# Replacements in a minibinder against MetA-pathway of phenol degradation

The target is the protein named MetA-pathway of phenol degradation.

Target sequence: MKKSLLLLLIVLFGGIAQGQGHYTGSSFNPGDYFAPHSGWIIPVWYGYANMNYYNAAGNRSDQLINPAPENPTDLKIKQNVKTNSFILMAIYGGKGKILGANWGMMVIPTLNSPTANIALDYYSSQTGSGNYVFTNKSLGFGDMYLQPVWLSWTKGKYSYALNYGVWAPTGRYKPHDLDNGGHGYWSHNVRVAGRMKPIPRVSLSLATTLEMNQWQKDTDFKEGSHLTVDMGGSYILDGRGDEIGLFGHYTSQISDDKGTNGGFVSDRIAGIGGFGSYWIKPMKVGLMGRITQNFNVKNRFGGTAVQVGVNYLIPAAH

Starting binder sequence: MDEITKEFLEELIKVLHNKNDSKKEIKKKLKKVEKLMEKIMKKYGKIPLNYIILYRLLYQISK

This is the structural model for those sequences.
């Protein structure tokens, strides 16, 4: 039997996050929520993200105004983070069944290089008009993602998945730095997903992820929980398993931030994107690419992300 | 905007505008801003996200 070369495209955006949690919507391609076949999968990705901050009204610029007649003051703020990421994934598909499910695990270390930019335009009756531009960048590890619980069930055209993962604060994090690659806190992800194959070459997927965050190290801040809905569809182009697809997501913050360093705003973001893959079957090597564009961004960073990757499949021993 | 948050914004703009300030002078202004942040927290029970970002910017400038 020709095993489906299920191309597991798991892409995590690194290095963007002050007050947004770890999980970014559409971190996975539509098929990636479901446990792999037995063996090892070792994807390697390079990612680039160009992200802007959007305020509560969905505007890229934020403004603070003191209208007092004796000293009128105006400050306009624009924030941008550009991140280059190197992502290594070690994915293990287990033999046999657990609770009637196929099962797997994964570990995702990353290397991130965020460049933070803040542009300020100000006016004060005491100083007049002026501007200030801050740029800083770093290179370091991102927070490691571990998914020790990964179960999926398939019955006919339908598949279901249950995932539990954790983000460990292993990345570069210095309190008050604007260019951190890590967040300085643990996050817990619980995910349920469903997939339907209306015909053998077409998959339609839906996933819901709840993210719960612990207190940030060395600050008085706890990020509120987030709920993400991911959706997508894919089409297998040929007998090799080459694939294209589209995906979308919506994330909303569903509980309040805590602590003195909490911003106390509810963030939200949507996104849409596409992906493609090509398999070199004699070498068991897949080439992968994806692009994501965010929209309806409020109280968080959003923008454009591109990832390219190589996947190597190591079948389990018999 | 109340007097505490007004004072925060004024102190920040002074740092941004006075490009000849020494690191010592910037650190003195940062310490004043930290006290203003404490007052904002005591009075309102929260600090708006933009003020947190601006404080972090001032902190980076002071290093």
């Amino acid at each position: 039997m020709k095993k489906s070369l299920l191309l597991l495209l798991i892409v995590l955006f690194g290095g963007i996050a002050q007050g947004q949690g770890h999980y970014t919507g559409s971190s996975f391609n539509p098929g990636d929520y479901f446990a792999p076949h037995s063996g090892w999968i070792i994807p390697v990705w390079y990612g680039y993200a160009n992200m802007n901050y959007y305020n509560a009204a969905g505007n890229r610029s934020d403004q603070l105004i003191n209208p007092a007649p004796e000293n009128p003051t105006d400050l306009k703020i624009k924030q941008n983070v550009k991140t280059n990421s190197f992502i290594l994934m070690a994915i293990y598909g287990g033999k046999g069944k657990i609770l009637g499910a196929n099962w797997g695990m994964m570990v995702i270390p990353t290397l991130n290089s965020p460049t933070a930019n803040i542009a300020l335009d100000y006016y004060s009756s005491q100083t007049g008009s002026g501007n200030y531009v801050f740029t800083n960048k770093s290179l370091g590890f991102g927070d490691m993602y571990l998914q020790p619980v990964w179960l999926s069930w398939t019955k006919g055209k339908y598949s279901y998945a249950l995932n539990y993962g954790v983000w460990a604060p292993t990345g570069r994090y210095k309190p008050h730095d604007l260019d951190n690659g890590g967040h300085g806190y643990w996050s817990h992800n619980v995910r349920v997903a469903g997939r339907m194959k209306p015909i053998p070459r077409v998959s339609l997927s839906l996933a819901t992820t709840l993210e719960m965050n612990q207190w940030q190290k060395d600050t008085d801040f706890k990020e509120g929980s987030h709920l993400t809905v991911d959706m997508g569809g894919s089409y297998i182009l040929d007998g090799r398993g080459d694939e294209i697809g589209l995906f979308g997501h919506y994330t909303s913050q569903i509980s309040d931030d805590k602590g003195t360093n909490g911003g106390f705003v509810s963030d939200r973001i949507a996104g849409i994107g596409g992906f493609g893959s090509y398999w070199i079957k004699p070498m068991k090597v897949g080439l992968m690419g994806r692009i994501t564009q965010n929209f309806n961004v409020k109280n968080r960073f959003g923008g454009t992300a591109v990832q390219v990757g190589v996947n190597y499949l190591i079948p389990a021993a018999h | 905007m109340d007097e505490i948050t007004k004072e925060f914004l004024e102190e920040l703009i002074k740092v941004l505008h006075n490009k000849n300030d020494s690191k010592k002078e910037i650190k003195k202004k940062l310490k004043k801003v930290e006290k203003l942040m404490e007052k904002i927290m005591k009075k309102y029970g929260k600090i708006p996200l933009n003020y947190i970002i601006l404080y972090r910017l001032l902190y980076q400038i002071s290093k």

All structures and binding outcomes here are computed predictions, untested by experiment.

## Trial 1: E10H and H17L

In the binder's first helix, E10 hydrogen-bonds to target N71, while H17 hydrogen-bonds to target Y122 and touches T127. In the prediction, E10H with H17L appears to impair binding severely, so the starting design remains the incumbent.

H10 finds new partners in target A68 and E70, but L17 keeps only its packing against Y122, and binder L9 leaves target L64 and T73. Leucine's side chain cannot hydrogen-bond, which may help unseat the helix.

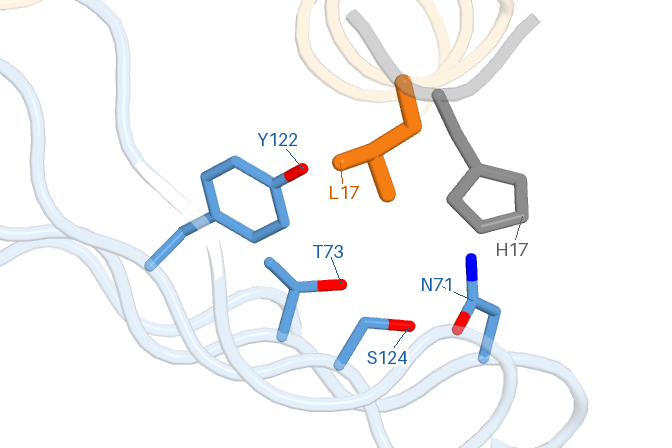
H17L near target Y122 and S124, with the old binder laid onto the new pose, the old side chain gray, the new one orange and target residues blue. The close-ups each come from a single predicted structure, whose polar contacts are dashed; the discussion ignores those that don't recur across predictions.

## Trial 2: L49H, N50T and I53T

In helix 3, L49 rests against target Y53 and G263, N50 hydrogen-bonds to target D62, and I53 grazes target Q79 and I118. The combined change is predicted to help binding, and this design becomes the incumbent.

T50 preserves the D62 bond, while H49 hydrogen-bonds to the backbone of target Q18 and T53 to Q79. Giving polar target groups polar partners probably helps, though no single replacement can take the credit.

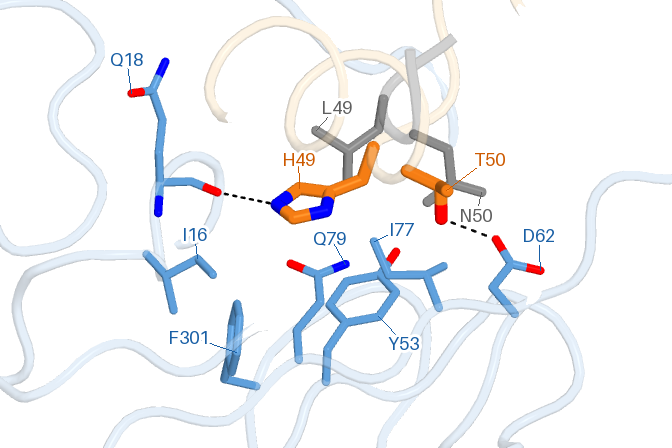
N50T and L49H with target Q18, Y53, D62, I77 and Q79.

## Trial 3: L9I and I13H

In helix 1, L9 lies against target L64, T73 and L75, and I13 against target Y122, S124 and T127. From what the model says, the pair likely diminishes binding greatly. The incumbent stays.

I9 keeps L64 but otherwise shifts to target P67, and H13 turns to target N66 and hydrogen-bonds to T73. That bond seems a poor substitute for isoleucine's nonpolar fit around Y122.

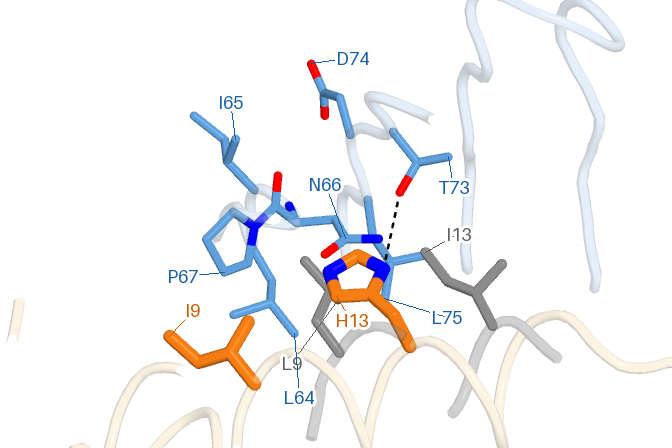
I13H and L9I with target L64, N66, P67 and T73.

## Trial 4: L16R, H17N and T50W

Helix 1 residue L16 nestles among target L120, Y122 and Y132, and H17 hydrogen-bonds to Y122 and the T127 backbone. In helix 3, T50 bonds to target D62. The set is a large predicted loss for binding and is discarded.

The binder cannot be placed reliably, so there are no new contacts to interpret. A charge in a hydrophobic patch, a shortened hydrogen-bonding side chain or an oversized ring could each be responsible.

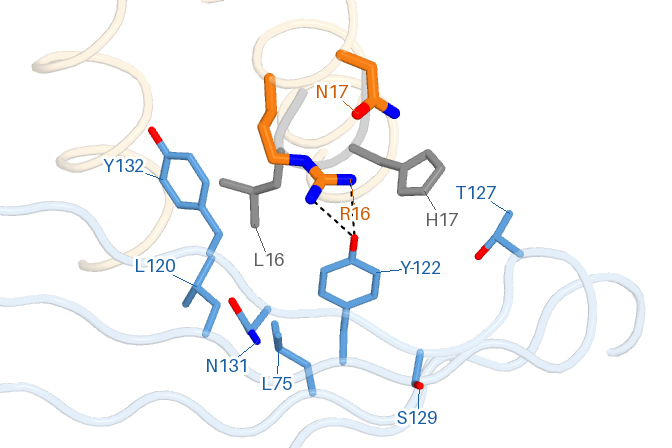
L16R and H17N with target L120, Y122, T127 and Y132.

## Trial 5: I52V, L54V and Q60H

Along helix 3, I52 touches target N261 and G262, and L54 meets target L75, I77 and L120. Q60 hydrogen-bonds to target D177 and the H176 backbone. As modeled, these replacements appear to impair binding, and none is kept.

V52 retains only N261, V54 scarcely reaches L75 and I77, and H60 touches only target F134. The shorter valines probably leave gaps, while position 60 loses all its hydrogen bonding to the target loop.

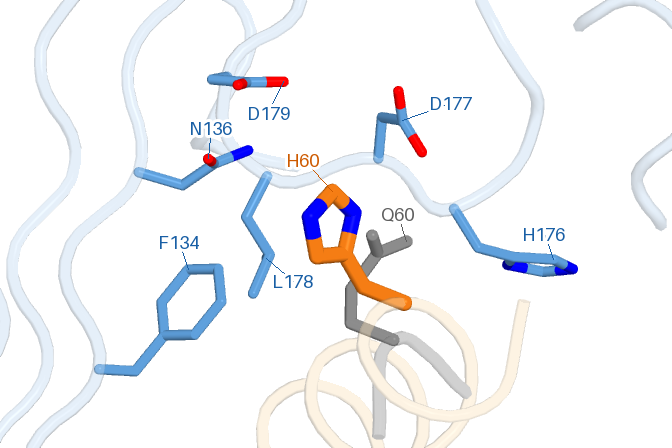
Q60H with target F134, H176, D177 and L178.

## Trial 6: L16M and Y59Q

L16 in helix 1 occupies the target's L120, Y122 and Y132 patch, and Y59 in helix 3 leans on target H176. The double change is expected to hurt binding, so the incumbent stands.

M16 keeps the same neighbors and Q59 adds a hydrogen bond to H176, so the local contacts do not explain the result. The cost may lie elsewhere: binder Y55, K6 and H49 lose interactions with target H176, E70 and Q18, respectively.

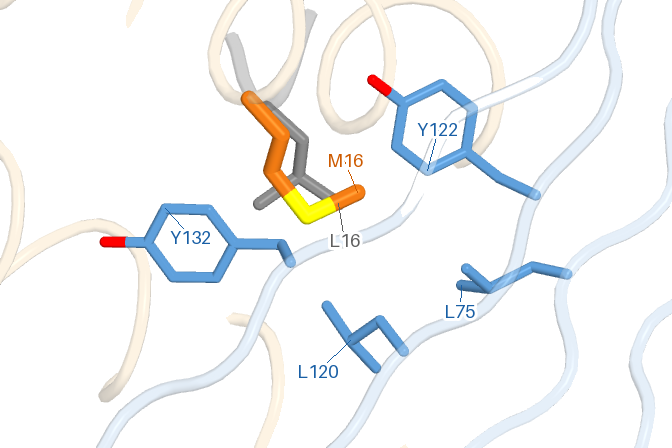
L16M with target L75, L120, Y122 and Y132.

## Trial 7: M1Q, I47V and K63E

These binder residues lie outside the helices. M1 touches target L64, I65 and N66, I47 shares a backbone hydrogen bond with target F264, and K63 forms a salt bridge with target D177. According to the model, the set likely has no effect on binding, and it is not adopted.

Q1 makes only glancing contact, V47 bonds to the backbone of target G263 instead, and E63 has no stable partner. The terminal contacts seem dispensable, perhaps because chain ends are mobile.

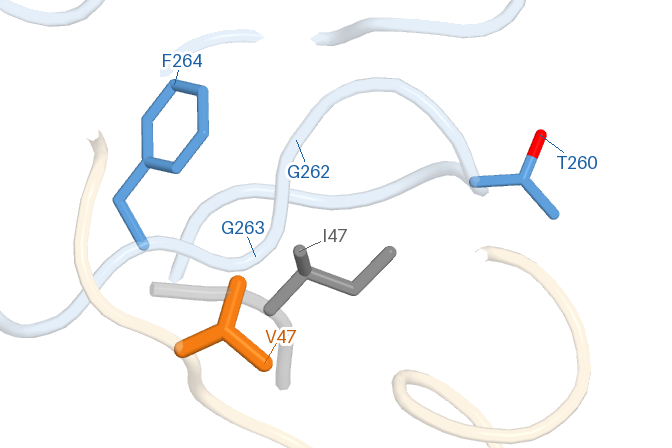
I47V with target T260, G262, G263 and F264.

## Trial 8: K6L and E10L

In helix 1, K6 touches target N66 and forms a salt bridge with E70, while E10 hydrogen-bonds to target N71. The pair is a predicted gain for binding and enters the incumbent.

L6 settles against target N66 and T73, whereas L10 only skims the surface. Exposed polar interactions compete with water, so exchanging them for nonpolar packing may pay. Leucine also favors helices.

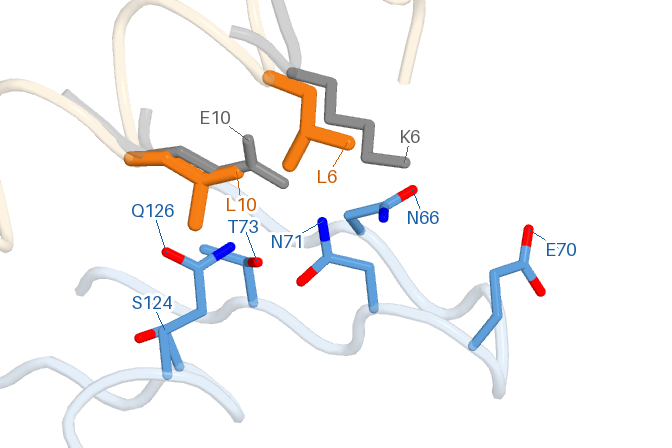
K6L and E10L with target N66, E70, N71 and T73.

## Trial 9: I13L, Y59E and K63I

I13 in helix 1 spans target Y122, S124 and T127. Y59 in helix 3 touches target H176, and terminal K63 pairs with target D177. In the computed complex, the replacements appear to impair binding sharply, and they are dropped.

L13 reaches only Y122. E59 hydrogen-bonds to H176 and I63 touches it, but binder Y55 loses that contact. Binder L6 and L16 also lose packing, suggesting that isoleucine's particular shape at position 13 helps seat helix 1.

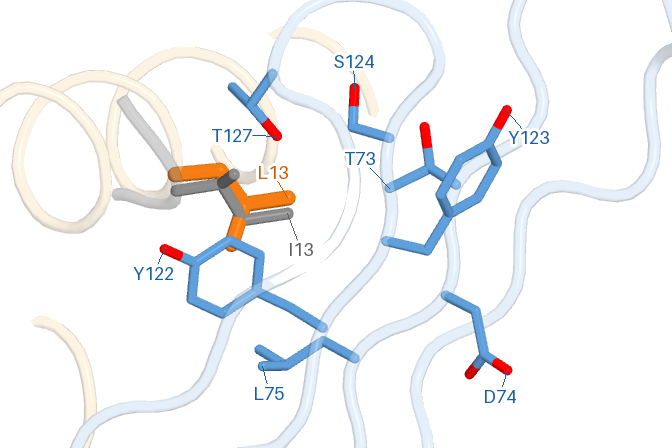
I13L with target Y122, S124 and T127.

## Trial 10: K14T, I52Y and Y59Q

K14 in helix 1 hydrogen-bonds to target Q126. In helix 3, I52 meets target N261 and G262, and Y59 meets target H176. The triple change is predicted to be neutral for binding, leaving the incumbent in place.

Y52 extends to target Q18 and hydrogen-bonds to H176, which Q59 still touches. T14 loses the Q126 bond, and binder R56 and Q60 give up bonds to Q18 and the H176 backbone. Gains and losses may cancel.

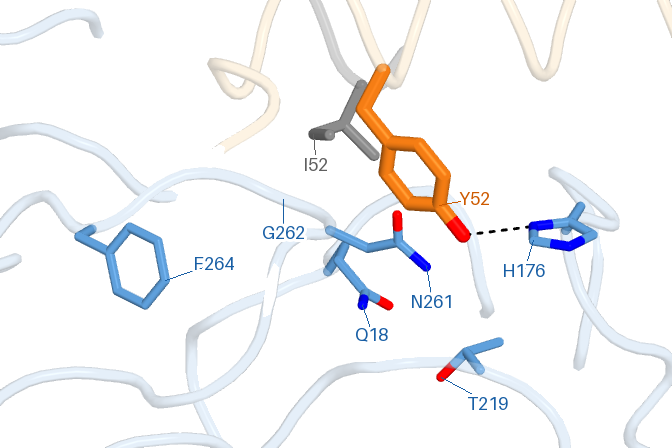
I52Y with target Q18, H176, N261 and G262.

## Trial 11: M37T and R56N

M37 in helix 2 only brushes target T260. R56 in helix 3 hydrogen-bonds to target Q18 and lies along H176 and L178. From what the model says, the pair likely diminishes binding greatly, and it is set aside.

No trustworthy arrangement of the complex emerges. Asparagine may be too short and polar to cover H176 and L178, or threonine may disturb the binder's own fold.

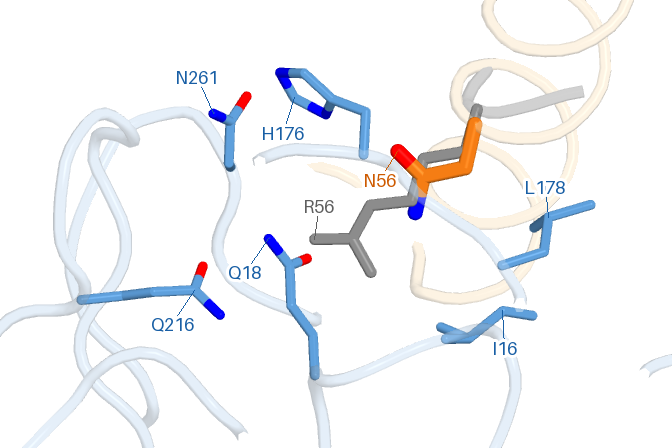
R56N with target Q18, H176 and L178.

## Trial 12: I13P and T53R

I13 in helix 1 contacts target Y122, S124 and T127, while T53 in helix 3 hydrogen-bonds to target Q79 and touches I118. The pair is a large computed loss for binding, and the incumbent holds.

P13 loses T127, and R53 keeps the Q79 bond but trades I118 for target F301. Proline lacks the backbone hydrogen a helix needs, so distortion is plausible, especially as binder M1 and L6 also lose contacts.

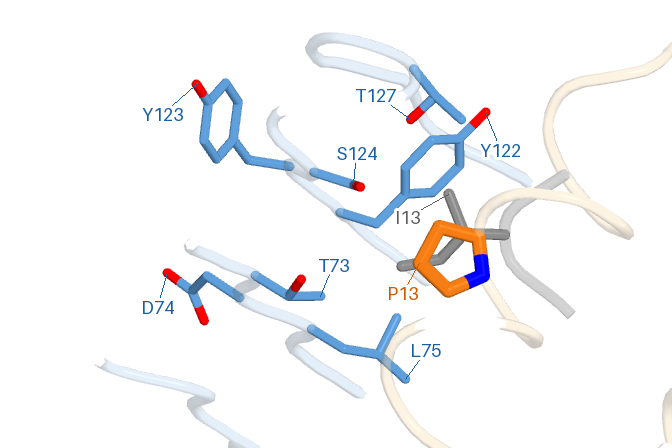
I13P with target Y122, S124 and T127.

## Trial 13: L16F and R56V

L16 in helix 1 sits among target L120, Y122 and Y132. R56 in helix 3 bonds to target Q18 and covers H176 and L178. As modeled, the replacements appear to have no effect on binding, and neither is carried forward.

F16 retains L120 and Y132, and V56 retains H176 and L178 without the Q18 bond. Nonpolar contact therefore seems more important at position 56 than arginine's charged tip.

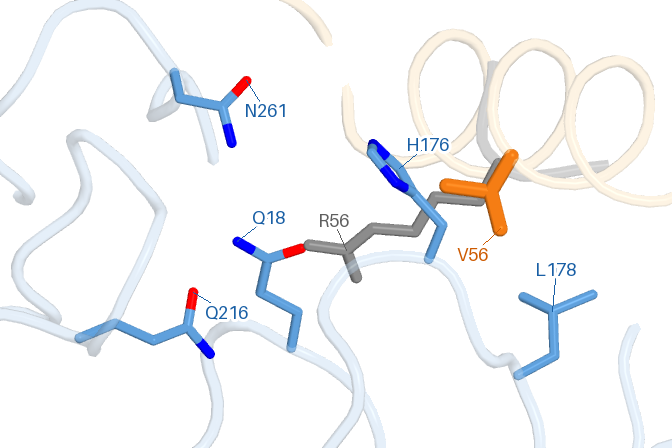
R56V with target Q18, H176 and L178.

## Trial 14: R56K and L57I

In helix 3, R56 engages target Q18, H176 and L178, and its neighbor L57 touches target F134. The paired change is predicted to help binding and gives a new incumbent.

K56 keeps H176 and L178, I57 reaches target I118 as well as F134, and binder L54 regains target L120. Fuller hydrophobic packing on the target strands probably outweighs losing the Q18 bond and binder K63's salt bridge.

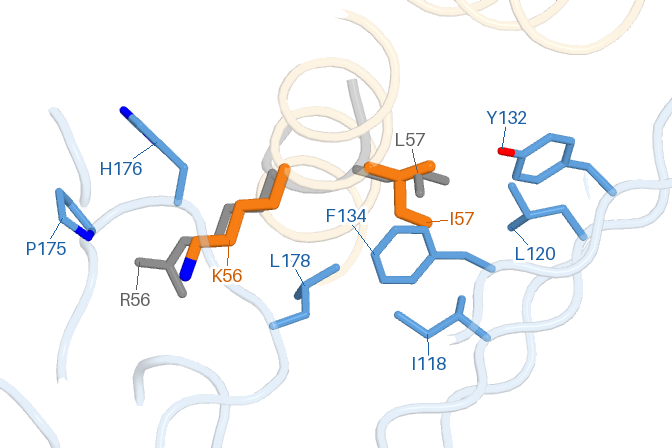
R56K and L57I with target I118, L120, F134, H176 and L178.

## Trial 15: L12F, K46R and Q60N

L12 in helix 1 grazes target L75, and loop residue K46 touches target G263. Q60 in helix 3 rests on target F134 and hydrogen-bonds to D177 and the H176 backbone. The set is binding-neutral in the prediction and is not kept.

F12 reaches target L75 and L120, R46 moves to target F264, and N60 loses the D177 bond. Binder L54 loses target I77 and L120, so packing may be redistributed more than increased.

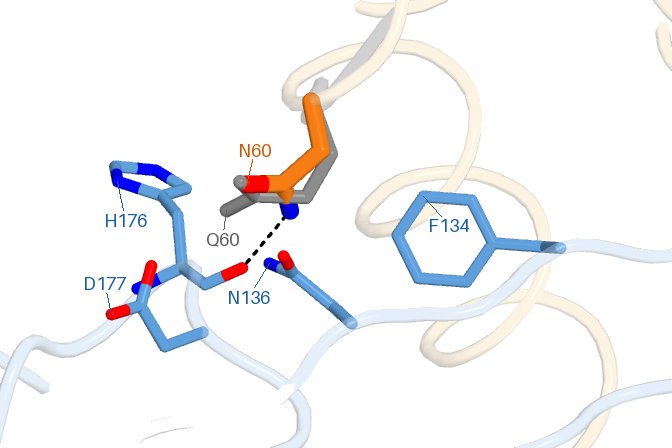
Q60N with target F134, H176 and D177.

## What this target wants from a binder

The best design comes from trial 14 and carries K6L, E10L, L49H, N50T, I53T, R56K and L57I. It is predicted to bind far better than the start, with a confidently modeled interface.

Final binder sequence: MDEITLEFLLELIKVLHNKNDSKKEIKKKLKKVEKLMEKIMKKYGKIPHTYITLYKILYQISK

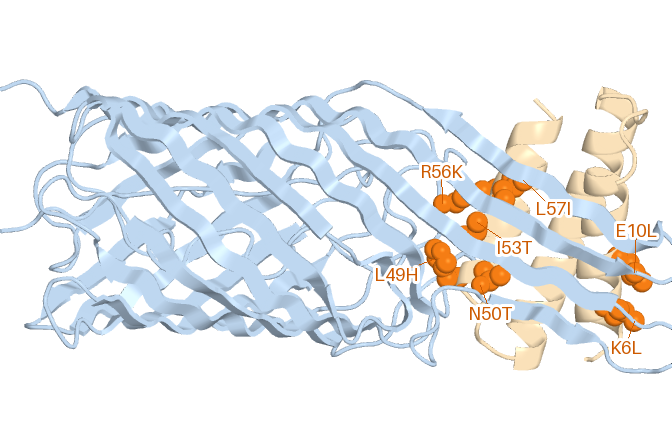
The whole final complex, with the target pale blue, the binder pale orange and side chains that differ from the start as orange spheres.

Helices 1 and 3 carry most of the interface. Because replacements always come in groups, preferences at individual positions are inferences.

On helix 1, the predictions favor a nonpolar face: leucines at 6 and 9 near target T73, isoleucine at 13 against target Y122, S124 and T127, and leucine or perhaps phenylalanine at 16 against target L120 and Y132. Histidine at 17 adds hydrogen bonds to Y122 and T127.

On helix 3, they favor a polar start, with H49 and T53 bonding to target Q79 and T50 to target D62. Hydrophobic L54 and I57 then cover target L75, I77, I118, L120 and F134. The target loop from H176 to L178 suits tyrosines at 55 and 59, a side chain with nonpolar surface at 56, such as lysine, and a hydrogen-bonding amide at 60.

The predictions disfavor designs that replace binder I13 or H17, put a charge at 16, place bulky residues at 50 or 53, shorten L54 or put asparagine at 56. Peripheral salt bridges seem expendable, and a new hydrogen bond is not expected to make up for disrupted packing.